Tuning a minibinder against fructose PTS transporter subunit IIA

A phenylalanine on a surface loop, next to a glutamate, marks the binding site on the target, fructose PTS transporter subunit IIA. Every structure and binding effect described here was computed, not measured.

Target sequence: MDITKILNTNRVILDMQATNKAEAIEELTNLLKKDGAIDCRETFIKDVWQREAEGSTGFENHIAIPHGKSSAVINTTLAIGRTRQDIPWETLDGSSVRCIILFAVRLEDQNTTHIRLLSQVAGALADDDIIEQLLVETSPQKIIDLFSQYAQSDVC

Starting sequence of the 66-residue binder: MEKNVRLLKRKLSEIKLMIYSGPIPVVAMDFEKGLSKDEIEDLEALAEALKEVAELIEKILKEAAQ

Predicted starting complex, target first:
Amino acid sequence: MDITKILNTNRVILDMQATNKAEAIEELTNLLKKDGAIDCRETFIKDVWQREAEGSTGFENHIAIPHGKSSAVINTTLAIGRTRQDIPWETLDGSSVRCIILFAVRLEDQNTTHIRLLSQVAGALADDDIIEQLLVETSPQKIIDLFSQYAQSDVC
Amino acid sequence: MEKNVRLLKRKLSEIKLMIYSGPIPVVAMDFEKGLSKDEIEDLEALAEALKEVAELIEKILKEAAQ
């Protein structure tokens, strides 16, 4: 599954009001519900917390990548959010979180679909210039464009 | 050498996500209970990524030696 075909400005929010992990997950879930990508907020949020309980999804460089593999997901997609201020989220490097890339994955999708999307995101997150732009860019379309060169991260 | 270093960094980022922050983090797996099909698939993906890292490192070392 190609990340550029699933990213959409309707699922990008660069002025999130969330001040903590729980609020961030709820706010991004509301965005996905409004978009039609999920059909039940409560089920999706429960499944995101079930994954979070296995270990924090905070990564590095102010990025978190929570996951919801859920019966509530209609279309496998990503939501990208940025908060107005750093929020607490346990990360691998001790940074607090500003940018959140939420995976919403259908239960029916093969596990390789989830892994392939993860690989494409990981490729982008290995680039310091991409990280900088994720934290400052104000255009949702330009946020999506950052991932275009990593859509085939296993090539190059 | 620059291409292989770039590919290595991308693959290492992927491995880090699989271990700690991915869909089923390896550090959370309970090997004593047996592994689910999804956990086996994730470990297979991790093993393949580790082989690719080893190959990339060997290429980089060969290029450095000329």

The binder's first helix lay against that phenylalanine, F59, and target L118 and A122. The following loop met target R51, and the second helix reached target N111 and I115. Each mutant was built on and compared with the best design so far, called the baseline.

For the binder carrying S13->M/D38->H, predicted association was on par with the starting baseline. In the first helix, methionine gave up serine's hydrogen bond to the target A122 backbone but added packing against target F59 and A126. In the second, histidine exchanged a salt bridge to target K69 for contact with target N111. Gains and losses may have cancelled, and neither mutation was kept.

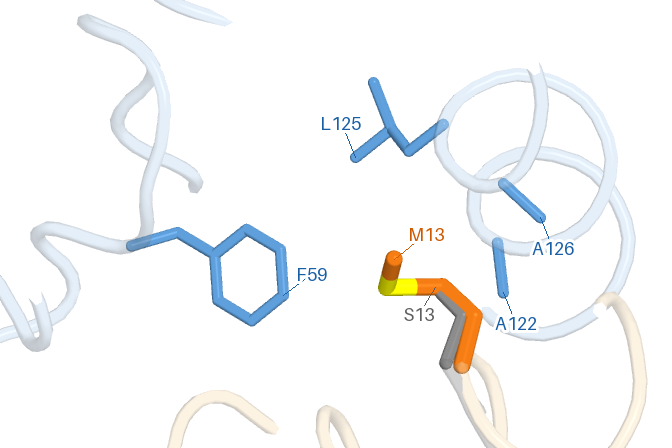
Binder S13->M, with the old side chain gray, the new one orange, and target F59, A122, L125 and A126 blue. These views use one predicted model apiece and draw its polar contacts as dashes; the text follows the consensus of the predictions, so the two can differ.

After D42->S, the binder likely bound far more tightly, and this mutant became the baseline. Both side chains hydrogen-bonded from the second helix to target N111, so the contacts did not explain the gain. Serine may have supplied the bond without the cost of stripping water from a charged group.

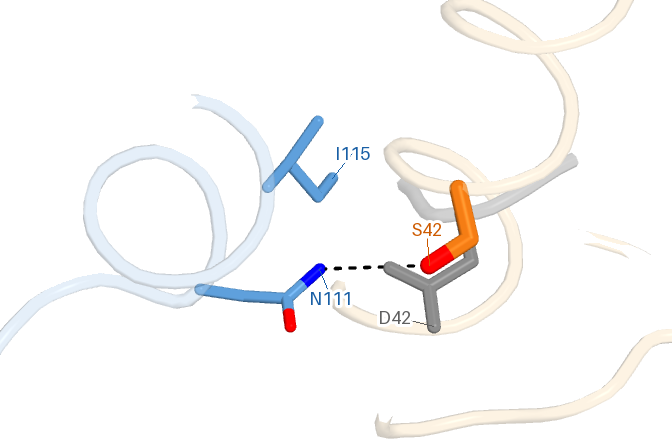
Binder D42->S beside target N111 and I115.

The prediction for R10->Q/L17->I was that binding stayed flat, and the baseline stood. In the first helix, glutamine touched target G123 as arginine had, while isoleucine took over leucine's contacts with target F59, I65, L118 and A122. This hydrophobic patch apparently accepted either isomer.

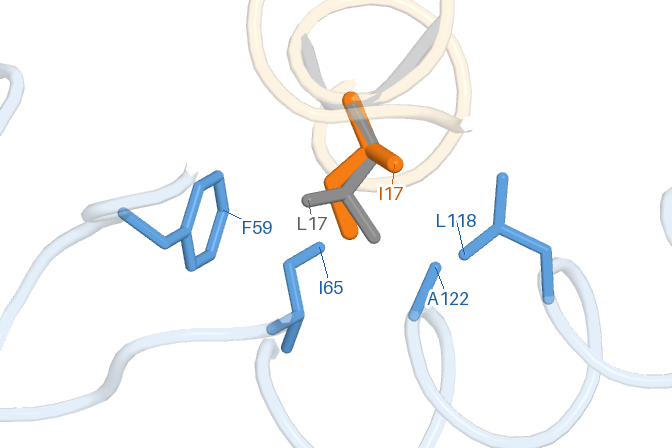
Binder L17->I among target F59, I65, L118 and A122.

With R10->V/S13->W, predicted binding weakened, and the pair was dropped. Valine still touched target G123. Tryptophan left target A122, lay against target F59, L125 and A126, and hydrogen-bonded to the L125 backbone. Farther along, binder S21 lost its hold on target T57 and G58. The large ring may have shifted the helix, although neither mutation was tested alone.

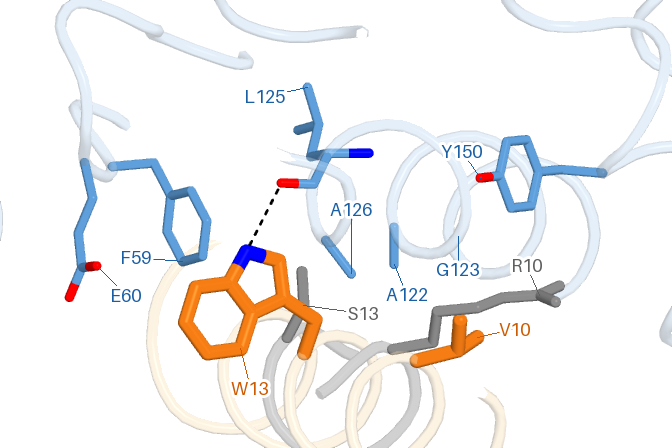
Binder R10->V/S13->W with target F59, A122, G123, L125 and A126.

In modelled binding, the M18->L/S21->V mutant was improved, and both mutations entered the baseline. Leucine, like methionine, only grazed target L118. At the end of the first helix, valine lost serine's hydrogen bond to the target G58 backbone but kept the contacts with target T57, I65 and H67. It added packing against target F59 and L92 and a backbone hydrogen bond to target R51. A nonpolar side chain plausibly suited these surroundings, though the credit belongs to the pair.

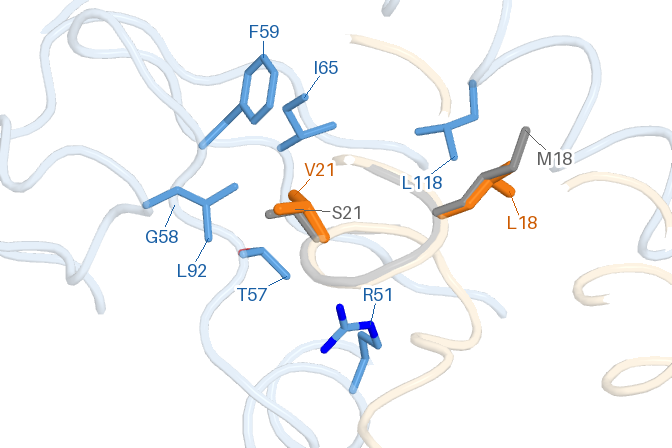
Binder M18->L/S21->V with target R51, T57, F59, I65, L92 and L118.

For the binder carrying A28->S, computed association matched the baseline, which was retained. Alanine in the binder's loop had rested against target E54, whereas serine scarcely reached it, suggesting that this contact contributed little.

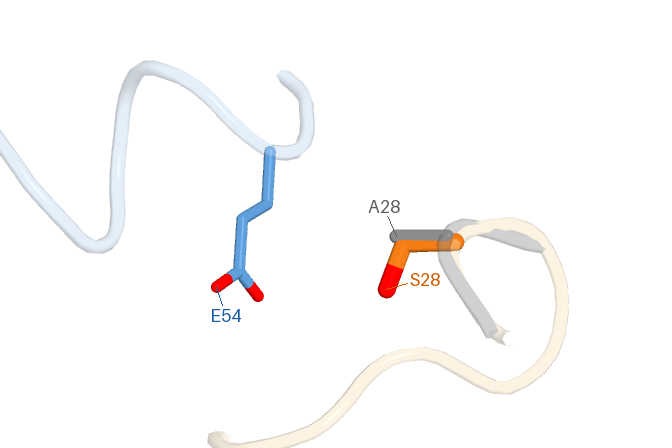
Binder A28->S beside target E54.

After E14->I, the binder likely bound as before. Isoleucine kept this first-helix position against target S119 and also reached target A122, while binder S13 lost contact with target A126. The exchange appeared even and was not carried forward.

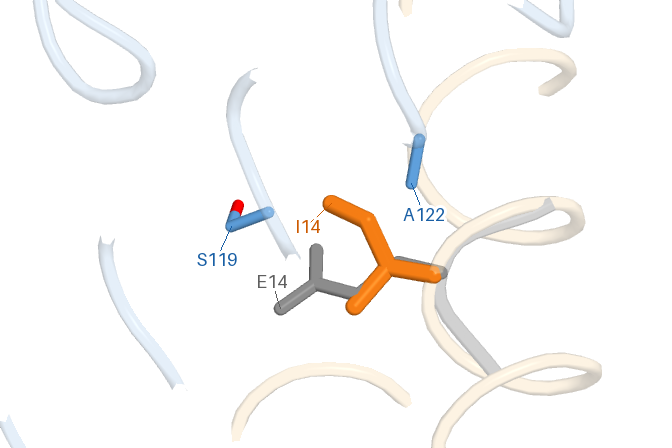
Binder E14->I beside target S119 and A122.

The call for V21->F/S42->F was that predicted binding fell sharply, and the pair was discarded. Valine had nestled against the target loop bearing F59, and serine had hydrogen-bonded to target N111. The mutant could not be placed reliably on the target. Either ring might have been too large, but their effects could not be separated.

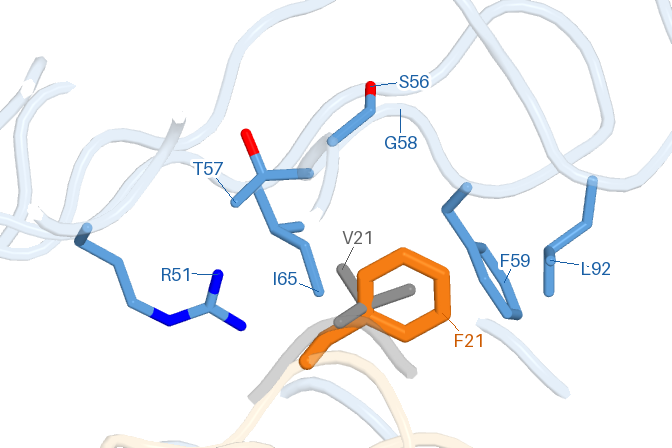
Binder V21->F with target R51, T57, F59, I65 and L92.

With L18->V, predicted binding weakened greatly, so leucine stayed. No dependable binding arrangement emerged, and leucine's marginal contact with target L118 did not explain so large a loss. Valine branches close to the backbone and favors helices less than leucine or methionine, so it may have disturbed the binder's first helix.

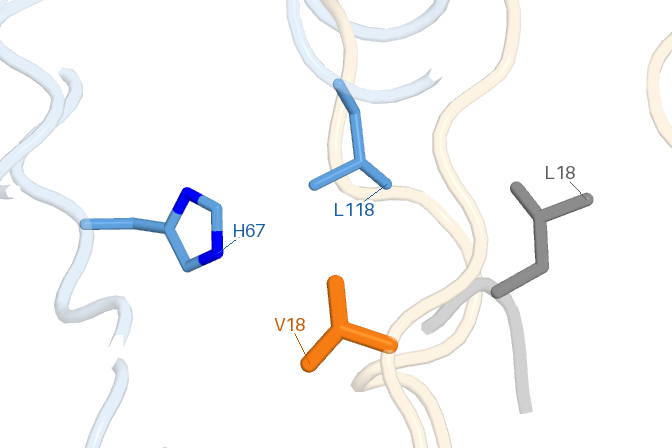
Binder L18->V, overlaid on the earlier design's pose, with target H67 and L118.

In modelled binding, the E14->V/K16->N mutant was impaired and was set aside. Valine preserved the contact with target S119. Lysine, also in the first helix, had lain against target F59 and formed a salt bridge with target E60, whereas asparagine offered only a hydrogen bond to E60. Losing lysine's reach and charge seemed the likelier cause, since isoleucine had been tolerated at binder position 14, but this was not isolated.

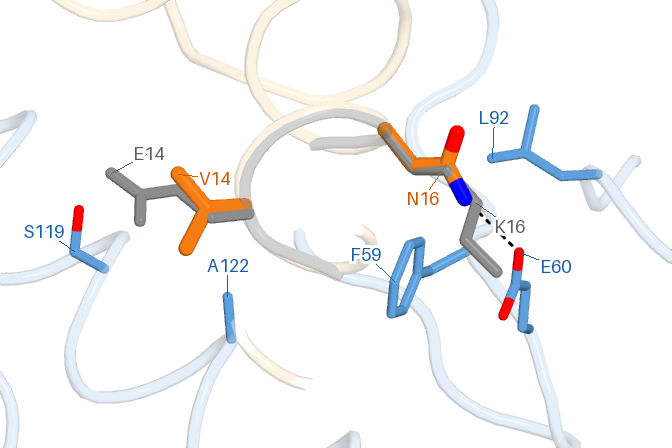
Binder E14->V/K16->N with target F59, E60, L92, S119 and A122.

For the binder carrying Y20->L, predicted association was disfavored relative to the baseline, and tyrosine remained. Near the end of the first helix, leucine still touched target L92, but the backbone hydrogen bond to target R51 disappeared. The aromatic ring may have helped seat this end of the helix.

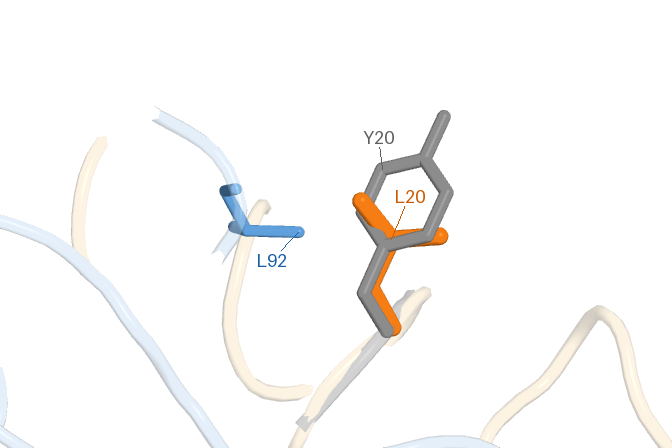
Binder Y20->L beside target L92.

After K9->F, the binder likely bound far more loosely, and the mutation was rejected. This first-helix lysine had only brushed target A126, and the mutant's placement was uncertain, so contacts offered no explanation. A large hydrophobic ring may have been ill suited to the edge of the interface.

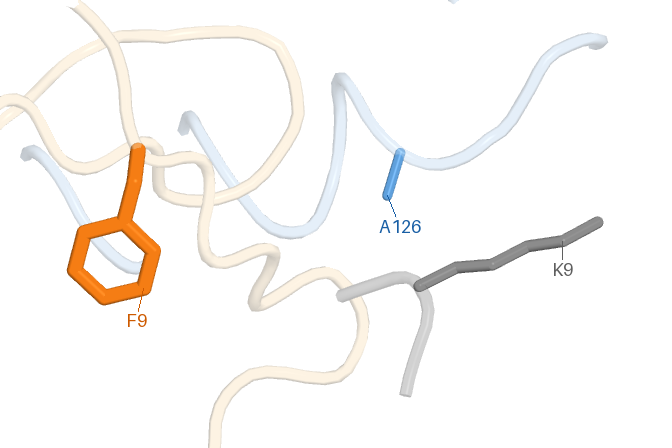
Binder K9->F, overlaid on the earlier design's pose, with target A126.

The prediction for R6->K/A45->Y was that binding remained level, leaving the baseline in place. Neither residue at binder position 6 made lasting contact with the target. In the second helix, tyrosine kept alanine's packing against target I115 and added a hydrogen bond to target S119. Such a bond can yield little when it merely replaces bonds to water.

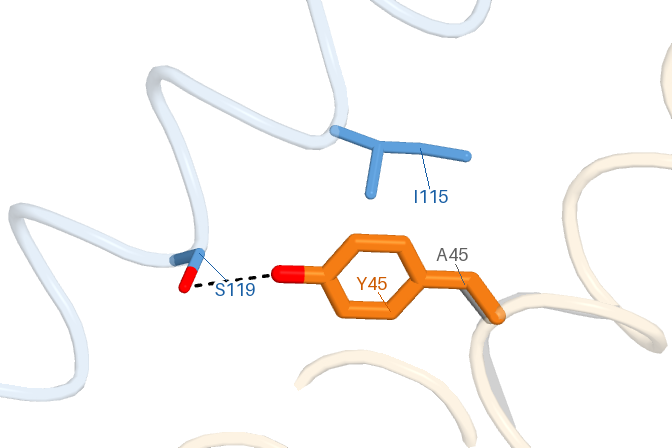
Binder A45->Y beside target I115 and S119.

With L17->A, predicted binding improved, and alanine joined the baseline. It still touched target F59 and L118 but no longer reached target I65 or A122. Binder K16 now packed against target L92, and binder L18 against target L118, although binder S13 and V21 each gave up some contact. Removing the bulk shared by leucine and isoleucine may have let the helix settle more comfortably.

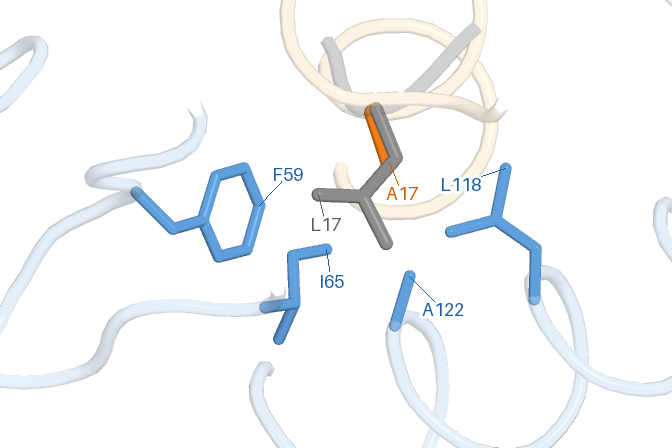
Binder L17->A among target F59, I65, L118 and A122.

In modelled binding, the G22->Q/E41->D mutant was severely impaired and was not kept. Glutamine retained the loop's backbone hydrogen bond to target R51, and aspartate retained the second helix's contact with target T112. Other contacts shifted, with some gained, but binder K16, L18 and V21 parted from target L92, L118 and T57, respectively. Glycine may have allowed a turn that glutamine strained, though the shorter acid could also have contributed.

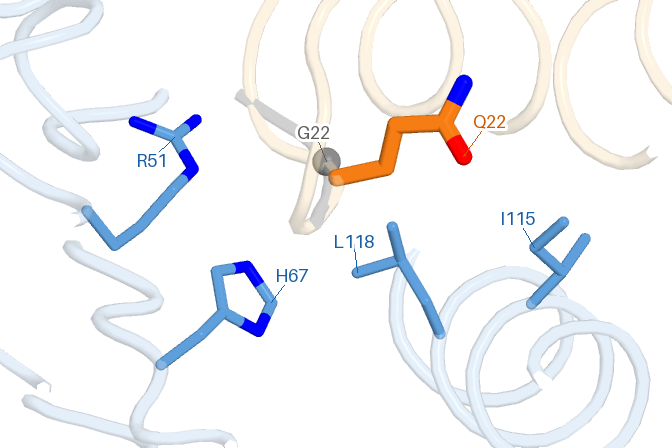
Binder G22->Q with target R51, H67, I115 and L118.

For the binder carrying S13->D, computed association was less favorable than for the baseline, so serine stayed. Aspartate still packed against target A126, but its hydrogen bond went to the backbone of that residue instead of target A122. Unlike serine, a charged aspartate cannot donate a side-chain hydrogen bond, and its charge may have been costly so close to the target helix.

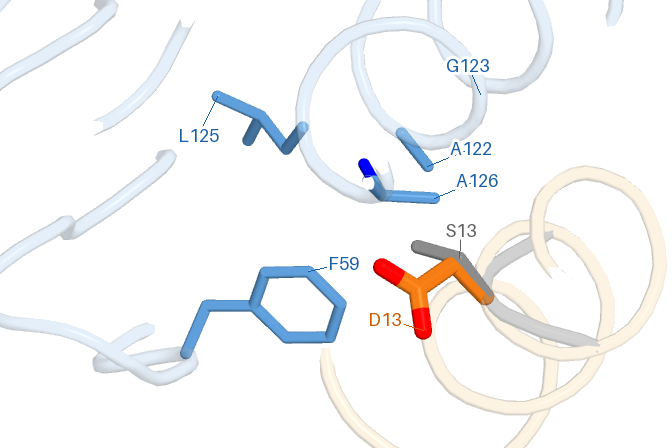
Binder S13->D with target F59, A122, G123, L125 and A126.

After R6->T, the binder likely bound much as before, and the baseline was unchanged. Neither side chain engaged the target steadily from this early position in the first helix. A new hydrogen bond between binder R10 and target S153 brought no evident benefit.

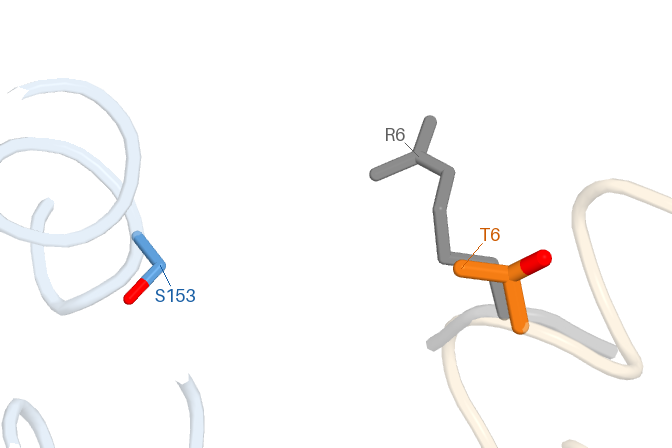
Binder R6->T with target S153.

The best design overall carried L17->A/M18->L/S21->V/D42->S and was predicted to bind far better than the start.

Final sequence: MEKNVRLLKRKLSEIKALIYVGPIPVVAMDFEKGLSKDEIESLEALAEALKEVAELIEKILKEAAQ

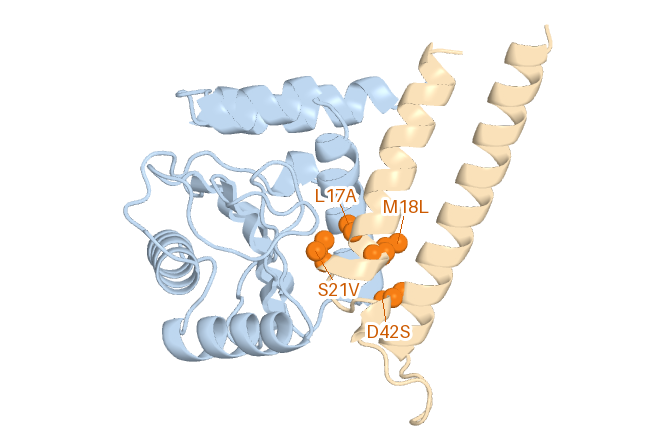
The final complex, with the target pale blue, the binder pale orange, and side chains that differ from the start as orange spheres.

The predictions favored a binder whose first helix carried most of the interface, fitted around target F59 and L118. This meant a small alanine at position 17, leucine at 18, tyrosine at 20 against target L92, and a compact, nonpolar valine at 21. Polar contacts framed this core: binder S13 bonded to the target A122 backbone, binder K16 paired with target E60, and the backbone of binder G22 and P23 held target R51. On the second helix, a small, neutral serine at 42 suited target N111.

Binder positions 6, 28 and 45 tolerated the substitutions tried. The predictions disfavored aspartate at 13 or 42, phenylalanine at 9, valine at 18 and leucine at 20. On the weaker evidence of paired mutations, they also argued against replacing binder K16 or G22, and against large aromatic rings at 13, 21 or 42.